Scientist: The target is ribosomal protein L14 from Mesostigma viride: MIPVGAVIKVIDNTGVRWVRCLKVLDRASRDGGSVGDRIVVSVLSSKPKEKLHIQKGEVKLALIVETKKELGRINGTRISFSQNGAVLLNAQGQILGTRILYPVTHELREKKLVKILSLAPSVV

The starting nanobody, numbered sequentially along its chain, is: QVQLVETGGGLVQPGGSLKLSCAASGSISSADETGWYRQAPGKQRELVATMSSNGGIYSEDSVKGRFTISRDNAKNTVYLQMNSLKPEDTAVYYCNAIYDRGPPVEYWGQGTQVTVSS

This is the structural model for those sequences.
Amino acid sequence: MIPVGAVIKVIDNTGVRWVRCLKVLDRASRDGGSVGDRIVVSVLSSKPKEKLHIQKGEVKLALIVETKKELGRINGTRISFSQNGAVLLNAQGQILGTRILYPVTHELREKKLVKILSLAPSVV
Amino acid sequence: QVQLVETGGGLVQPGGSLKLSCAASGSISSADETGWYRQAPGKQRELVATMSSNGGIYSEDSVKGRFTISRDNAKNTVYLQMNSLKPEDTAVYYCNAIYDRGPPVEYWGQGTQVTVSS
């Protein structure tokens, strides 16, 4: 679960590096945001891109893609990420970047996040 | 290492006002974001207001028009002016500052209690 105030790594290619969770849009969650939830974030740091000039202090929508929480699999193995990860969304809720920079997990298919899977370099 | 100390909390009647202060031991002007958060008993911490180094402000919808975040860089202090207080504003209020040192390093104060009750 990602609480309000959490610092989250941006894992897409928008040029944004770090964001701060300001609000979780999933009304059902009292414990914070989980994979697949939309959140409102502030941009803490970014690197300018020629096509996207997202600046520090901007408020954007984002989608939680990865959390530190360990995942159990049917084959008895467990997987976890070293940190929380999100991708940025436009105002219409569509993914703003064109690529995911890190591997993602097959469990995203169960969350109906097939577009994220298609943009990642690998699925583990 | 940055230390943040909140002051100005207390008991106030509905409709009243308080001004919270957050004194920092380090430079506030070099922080990438400063802000106020609150946590009521049995609830998750929620955002109240943030201010970026560029001066941009974000406020939670329930406090817009009533609460104003500001800062005084010369005094290394962040403020929260709270007007038209309601019982639902009762919470512990926390100051936060975050510095992007690759990766970000954040600091929290210990909190100050605000109680709005008749």
């Amino acid at each position: 679960m990602i609480p309000v105030g959490a610092v989250i790594k941006v894992i897409d290619n928008t040029g944004v590096r770090w964001v701060r969770c300001l609000k979780v849009l999933d009304r059902a969650s009292r414990d914070g945001g989980s994979v697949g939830d939309r959140i409102v974030v502030s941009v803490l740091s970014s690197k300018p891109k020629e096509k996207l000039h997202i600046q520090k202090g901007e408020v954007k929508l984002a989608l939680i893609v990865e959390t530190k929480k360990e995942l159990g699999r049917i084959n008895g193995t467990r997987i976890s990420f070293s940190q929380n990860g999100a991708v940025l969304l436009n105002a219409q809720g569509q993914i703003l970047g064109t690529r995911i920079l890190y591997p993602v997990t097959h469990e995203l298919r169960e969350k109906k996040l097939v577009k994220i899977l298609s943009l990642a370099p690998s699925v583990v | 290492q940055v230390q943040l100390v909140e002051t100005g909390g207390g008991l106030v009647q509905p409709g009243g006002s308080l001004k919270l202060s957050c004194a920092a031991s380090g430079s506030i002007s070099s922080a990438d974001e400063t802000g106020w958060y609150r946590q009521a008993p049995g609830k998750q911490r929620e955002l109240v207001a943030t201010m970026s180094s560029n001066g941009g402000i974000y406020s939670e919808d329930s406090v817009k028009g009533r609460f104003t975040i500001s800062r005084d860089n010369a005094k290394n202090t962040v403020y929260l002016q709270m007007n038209s207080l309601k019982p639902e504003d009762t919470a512990v209020y926390y100051c936060n500052a975050i510095y992007d040192r690759g990766p970000p390093v954040e600091y929290w104060g210990q909190g100050t209690q605000v109680t709005v009750s008749s």

Colleague: The structures and binding effects, however plausible, are computed rather than measured.

Scientist: Is binding lower or higher after S52Y in the binder's CDR2?

Colleague: Much lower, by prediction. S52 only grazes target G57, and with tyrosine the binder has no reliable placement. The large ring may not fit here.

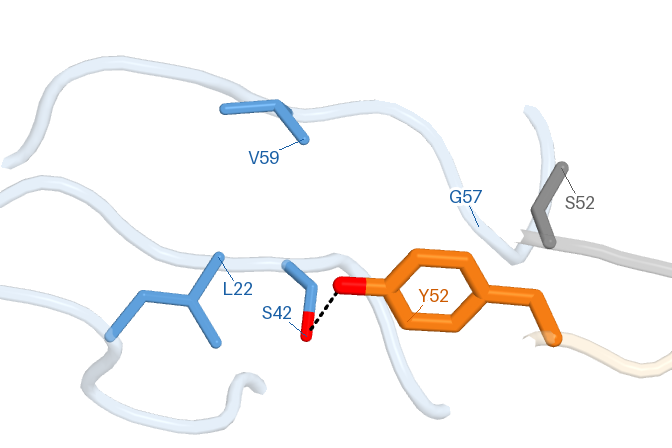
S52Y near target L22, S42, G57 and V59, with the old side chain gray, the new one orange and target residues blue. Only one of the repeated predictions is pictured each time, with dashes for its possible hydrogen bonds; the text follows the consensus of the predictions, so the two can differ.

Scientist: Might the D32Y/P104L variant be expected to bind more poorly?

Colleague: Yes, far poorer binding is expected. D32 in CDR1 forms a salt bridge with target K56, while P104 in CDR3 rests against target V7 and W18. The variant's pose is uncertain, and either mutation could be responsible.

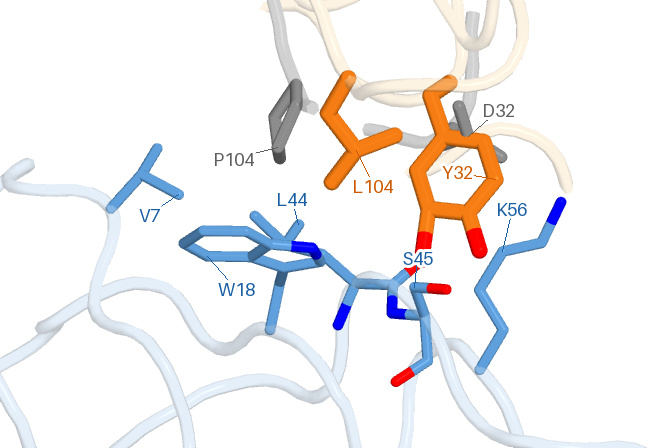
D32Y/P104L with target V7, W18, L44, S45 and K56.

Scientist: How does D32G/E33N/Y58D/I98W compare with the running best?

Colleague: It falls far short in predicted affinity, with no dependable pose. The mutations remove both CDR1 charges, which pair with target K56 and R20. They also put an acid where CDR2's Y58 meets target L22, V40 and V59, and a bulky ring where CDR3's I98 meets target V7 and L44. Their effects can't be separated.

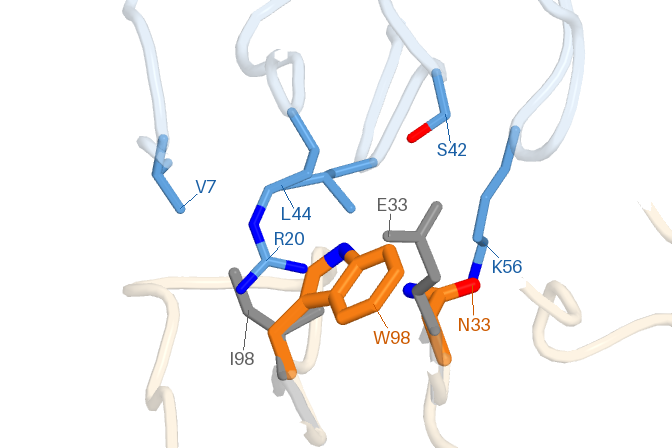
I98W and E33N, laid onto the earlier design's pose, with target V7, R20, S42, L44 and K56.

Scientist: Does P104A tend to improve or spoil binding?

Colleague: It tends to spoil it in the predictions. Alanine still touches target W18 but loses V7. Elsewhere, framework Q44 loses its hold on target R30 and D31, and binder Y58 leaves target V40. Proline probably both fills this nonpolar patch and steadies the loop.

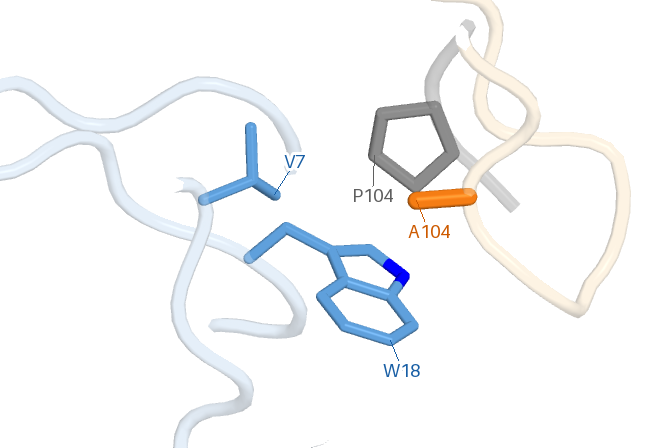
P104A beside target V7 and W18.

Scientist: Is binding lower or higher after E33S?

Colleague: Predicted binding is lower. Binder E33 makes a salt bridge with target R20, hydrogen-bonds to S42 and lies against L44. Serine leaves the pose unresolved, perhaps because it is too short to reach those partners.

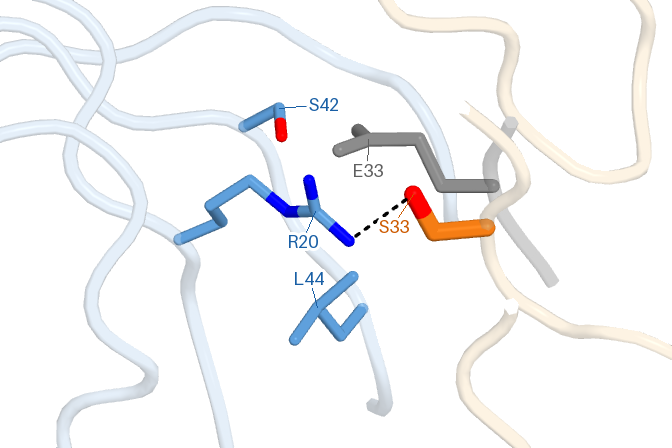
E33S with target R20, S42 and L44.

Scientist: Might E33Q/G56I bind more poorly?

Colleague: No, it should bind better, and it becomes the running best. Q33 trades the salt bridge for a hydrogen bond to target R20 and keeps S42 and L44, suggesting that reach matters more than charge. In CDR2, G56 has no lasting contact, whereas I56 lies against target G57. Binder Y58 loses target V40. Neither mutation can be credited alone.

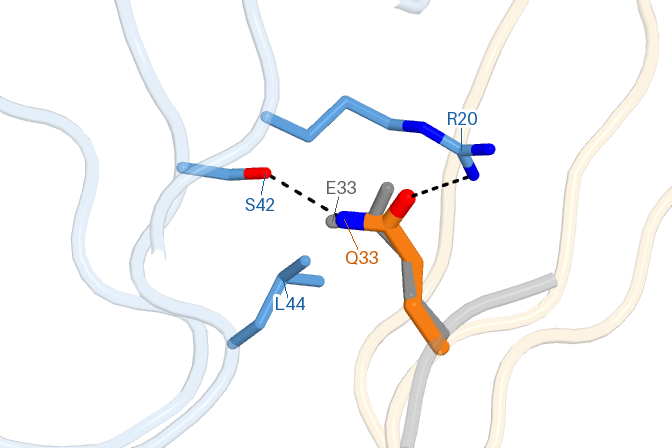
E33Q with target R20, S42 and L44.

Scientist: How does P103G in CDR3 compare with the running best?

Colleague: It matches it closely in predicted affinity, so proline stays. P103 leans on target W18, and glycine hardly reaches it, so that contact seems to contribute little.

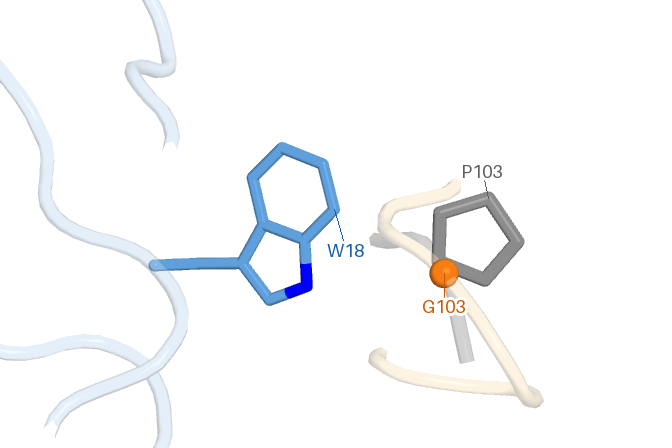
P103G beside target W18.

Scientist: Does Y58W improve or spoil binding?

Colleague: It is predicted to improve it, and is carried forward. Tyrosine touches target L22 and V59, but tryptophan only L22. Framework Y37 and L47 also lose close contact with target R20 and L22, respectively. The broader ring may cover the leucine better, though the contacts don't explain the gain.

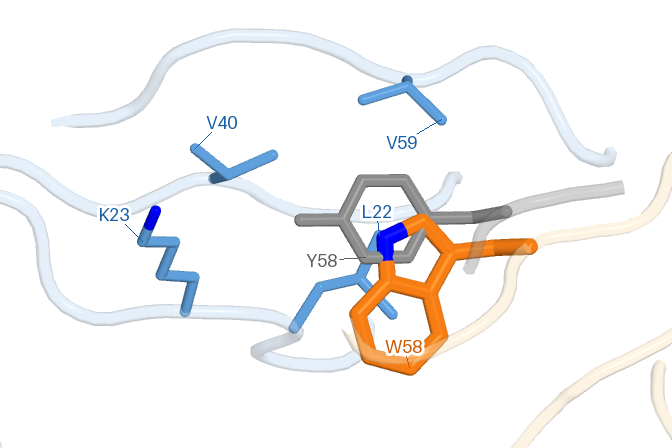
Y58W with target L22, K23, V40 and V59.

Scientist: Is binding lower or higher after D32N/S52H/N54S/I98V?

Colleague: Higher, as modelled, making this the running best. N32 exchanges the salt bridge to target K56 for a hydrogen bond to L44's backbone. Where serine only skimmed the surface, H52 hydrogen-bonds to the backbone of target V43 and L44 and nestles against L44, K56 and G57. Unlike tyrosine, it offers a compact ring with two nitrogens for such bonds.

S54 in CDR2 keeps asparagine's bond to the target K56 backbone, though binder S53 loses its bond to that lysine. V98 keeps target L44 but drops V7, which binder E106 picks up, and binder L47 regains target L22. The new backbone bonds plausibly help, but no mutation is isolated.

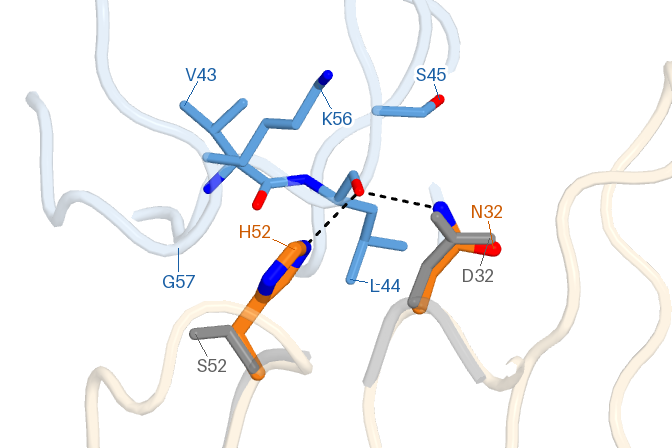
S52H and D32N with target V43, L44, S45, K56 and G57.

Scientist: Might I56E/D100F bind more poorly?

Colleague: Yes, much weaker binding is expected. Binder I56 now touches target Q55 and G57, and glutamate keeps only G57. In CDR3, F100 spreads over target W18, L44 and S45 but cannot make aspartate's hydrogen bond to S45. Binder N32 settles against target L44, while V98 loses L44 and P103 loses W18. The ring may be crowding out its neighbours, though E56 could also be costly.

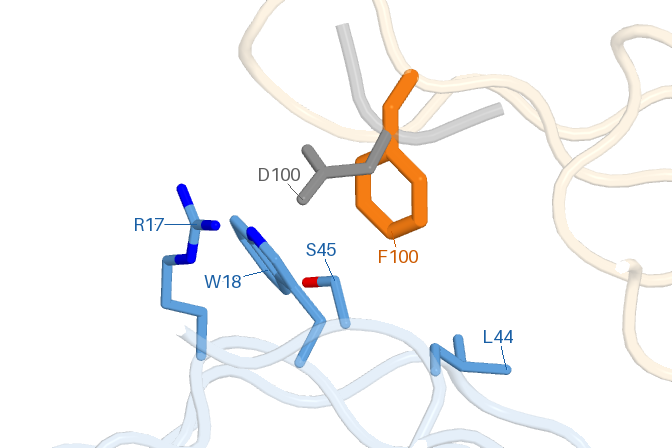
D100F with target R17, W18, L44 and S45.

Scientist: How does N32I/W58Y compare with the running best?

Colleague: It falls short in predicted affinity. I32 replaces the hydrogen bond to target L44's backbone with nonpolar contact, and binder H52 and V98 stop pressing against that leucine. Y58 regains target V59. Framework Y37 and Q44 gain contacts, although Y37 loses its bond to the target G5 backbone. Since tryptophan beat tyrosine earlier, the reversal may explain some of the drop.

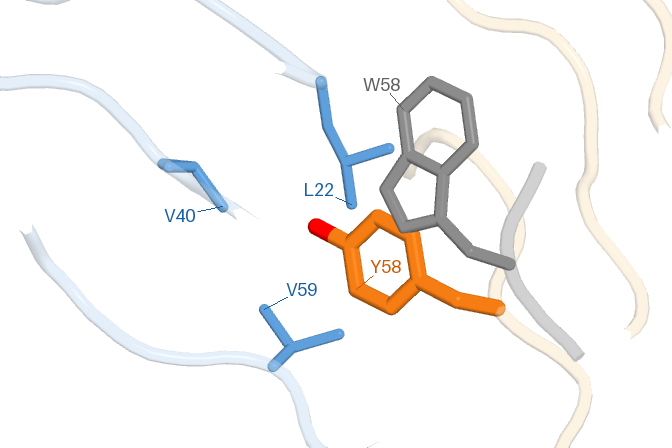
W58Y with target L22, V40 and V59.

Scientist: Does I56F/N96P/V98T/D100N improve or spoil binding?

Colleague: It is predicted to spoil it badly. F56 keeps target G57 but loses Q55. In CDR3, P96 gives up asparagine's hydrogen bond to target R20, and T98 bonds to R20 instead of covering L44. N100 only brushes target S45, losing aspartate's bond, and binder N32 loses its backbone bond too. Proline might also distort the base of the loop, but the cause can't be singled out.

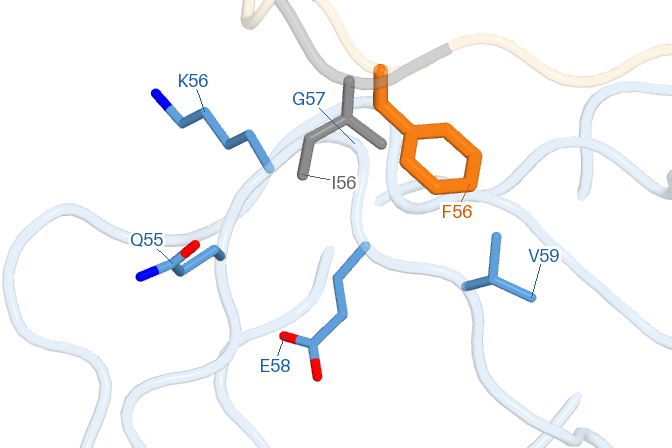
I56F with target Q55, K56, G57, E58 and V59.

Scientist: Is binding lower or higher after H52D/V98I?

Colleague: Lower, in the prediction. D52 touches only target G57, giving up histidine's backbone bonds to V43 and L44. Binder S54 loses its bond to target K56, and P103 slips off W18. I98 regains target V7, apparently too little to compensate. Losing histidine is the likelier cause, though the mutations come together.

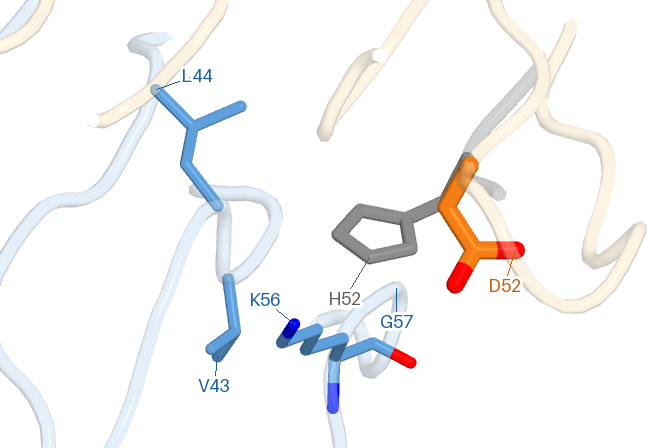
H52D with target V43, L44, K56 and G57.

Scientist: Might P103I bind more poorly?

Colleague: Yes, far poorer binding is expected. Isoleucine scarcely meets target W18, but the same is true of the tolerated glycine, so that loss doesn't explain it. A bulky, branched residue may disfavor a loop shape that proline and glycine both allow.

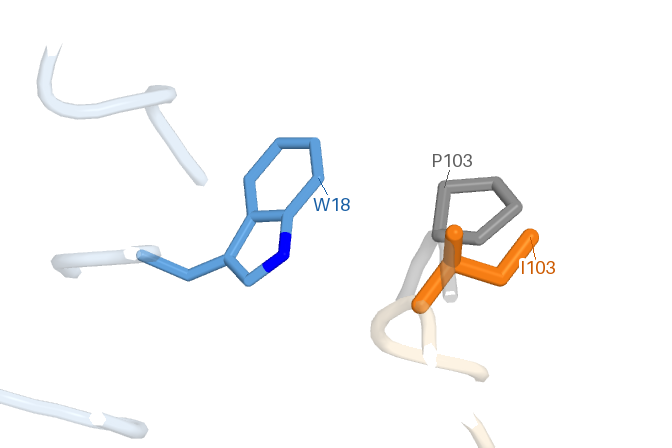
P103I beside target W18.

Scientist: How does P104K compare with the running best?

Colleague: Its predicted affinity falls far short, and no trustworthy pose emerges. A flexible, charged lysine seems a poor substitute for proline's rigid ring against nonpolar target V7 and W18.

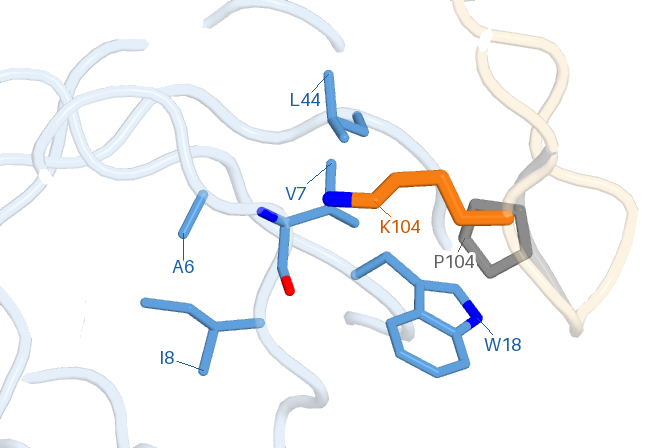
P104K, laid onto the earlier design's pose, with target A6, V7, I8, W18 and L44.

Scientist: Which design is best overall?

Colleague: The one carrying D32N/E33Q/S52H/N54S/G56I/Y58W/I98V. It has a confidently modelled interface and is predicted to bind far better than the start.

Its sequence is: QVQLVETGGGLVQPGGSLKLSCAASGSISSANQTGWYRQAPGKQRELVATMHSSGIIWSEDSVKGRFTISRDNAKNTVYLQMNSLKPEDTAVYYCNAVYDRGPPVEYWGQGTQVTVSS

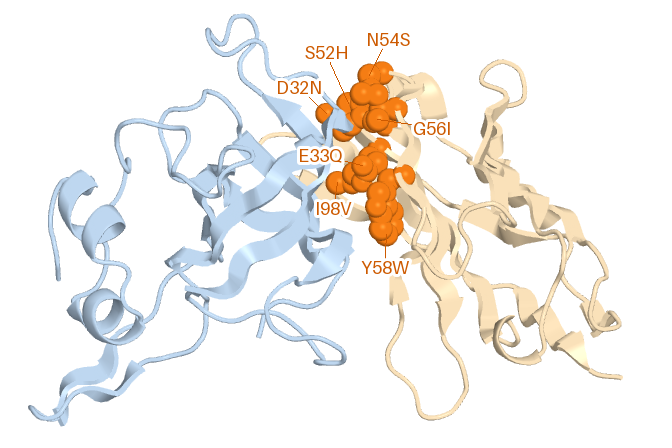
The final complex, with the target pale blue, the binder pale orange and side chains that differ from the start as orange spheres.

Scientist: What does this target want from a binder?

Colleague: The predictions favor polar side chains that reach the target's exposed backbone: binder N32 and H52 around V43 and L44, and S54 at K56. Target R20 is held by binder Q33, Y37, N96 and E106, while D100 bonds to target S45. Nonpolar cover comes from binder W58 and L47 on target L22, V98 on L44, I56 on Q55 and G57, and P104 on V7 and W18. Many of these choices are supported only in combination.

The predictions argue against a short serine at binder position 33, tyrosine at 52, isoleucine at 103 and replacing proline at 104. Less certainly, they discourage trading away the hydrogen bonds at 32, 52, 96 and 100, even for more nonpolar contact.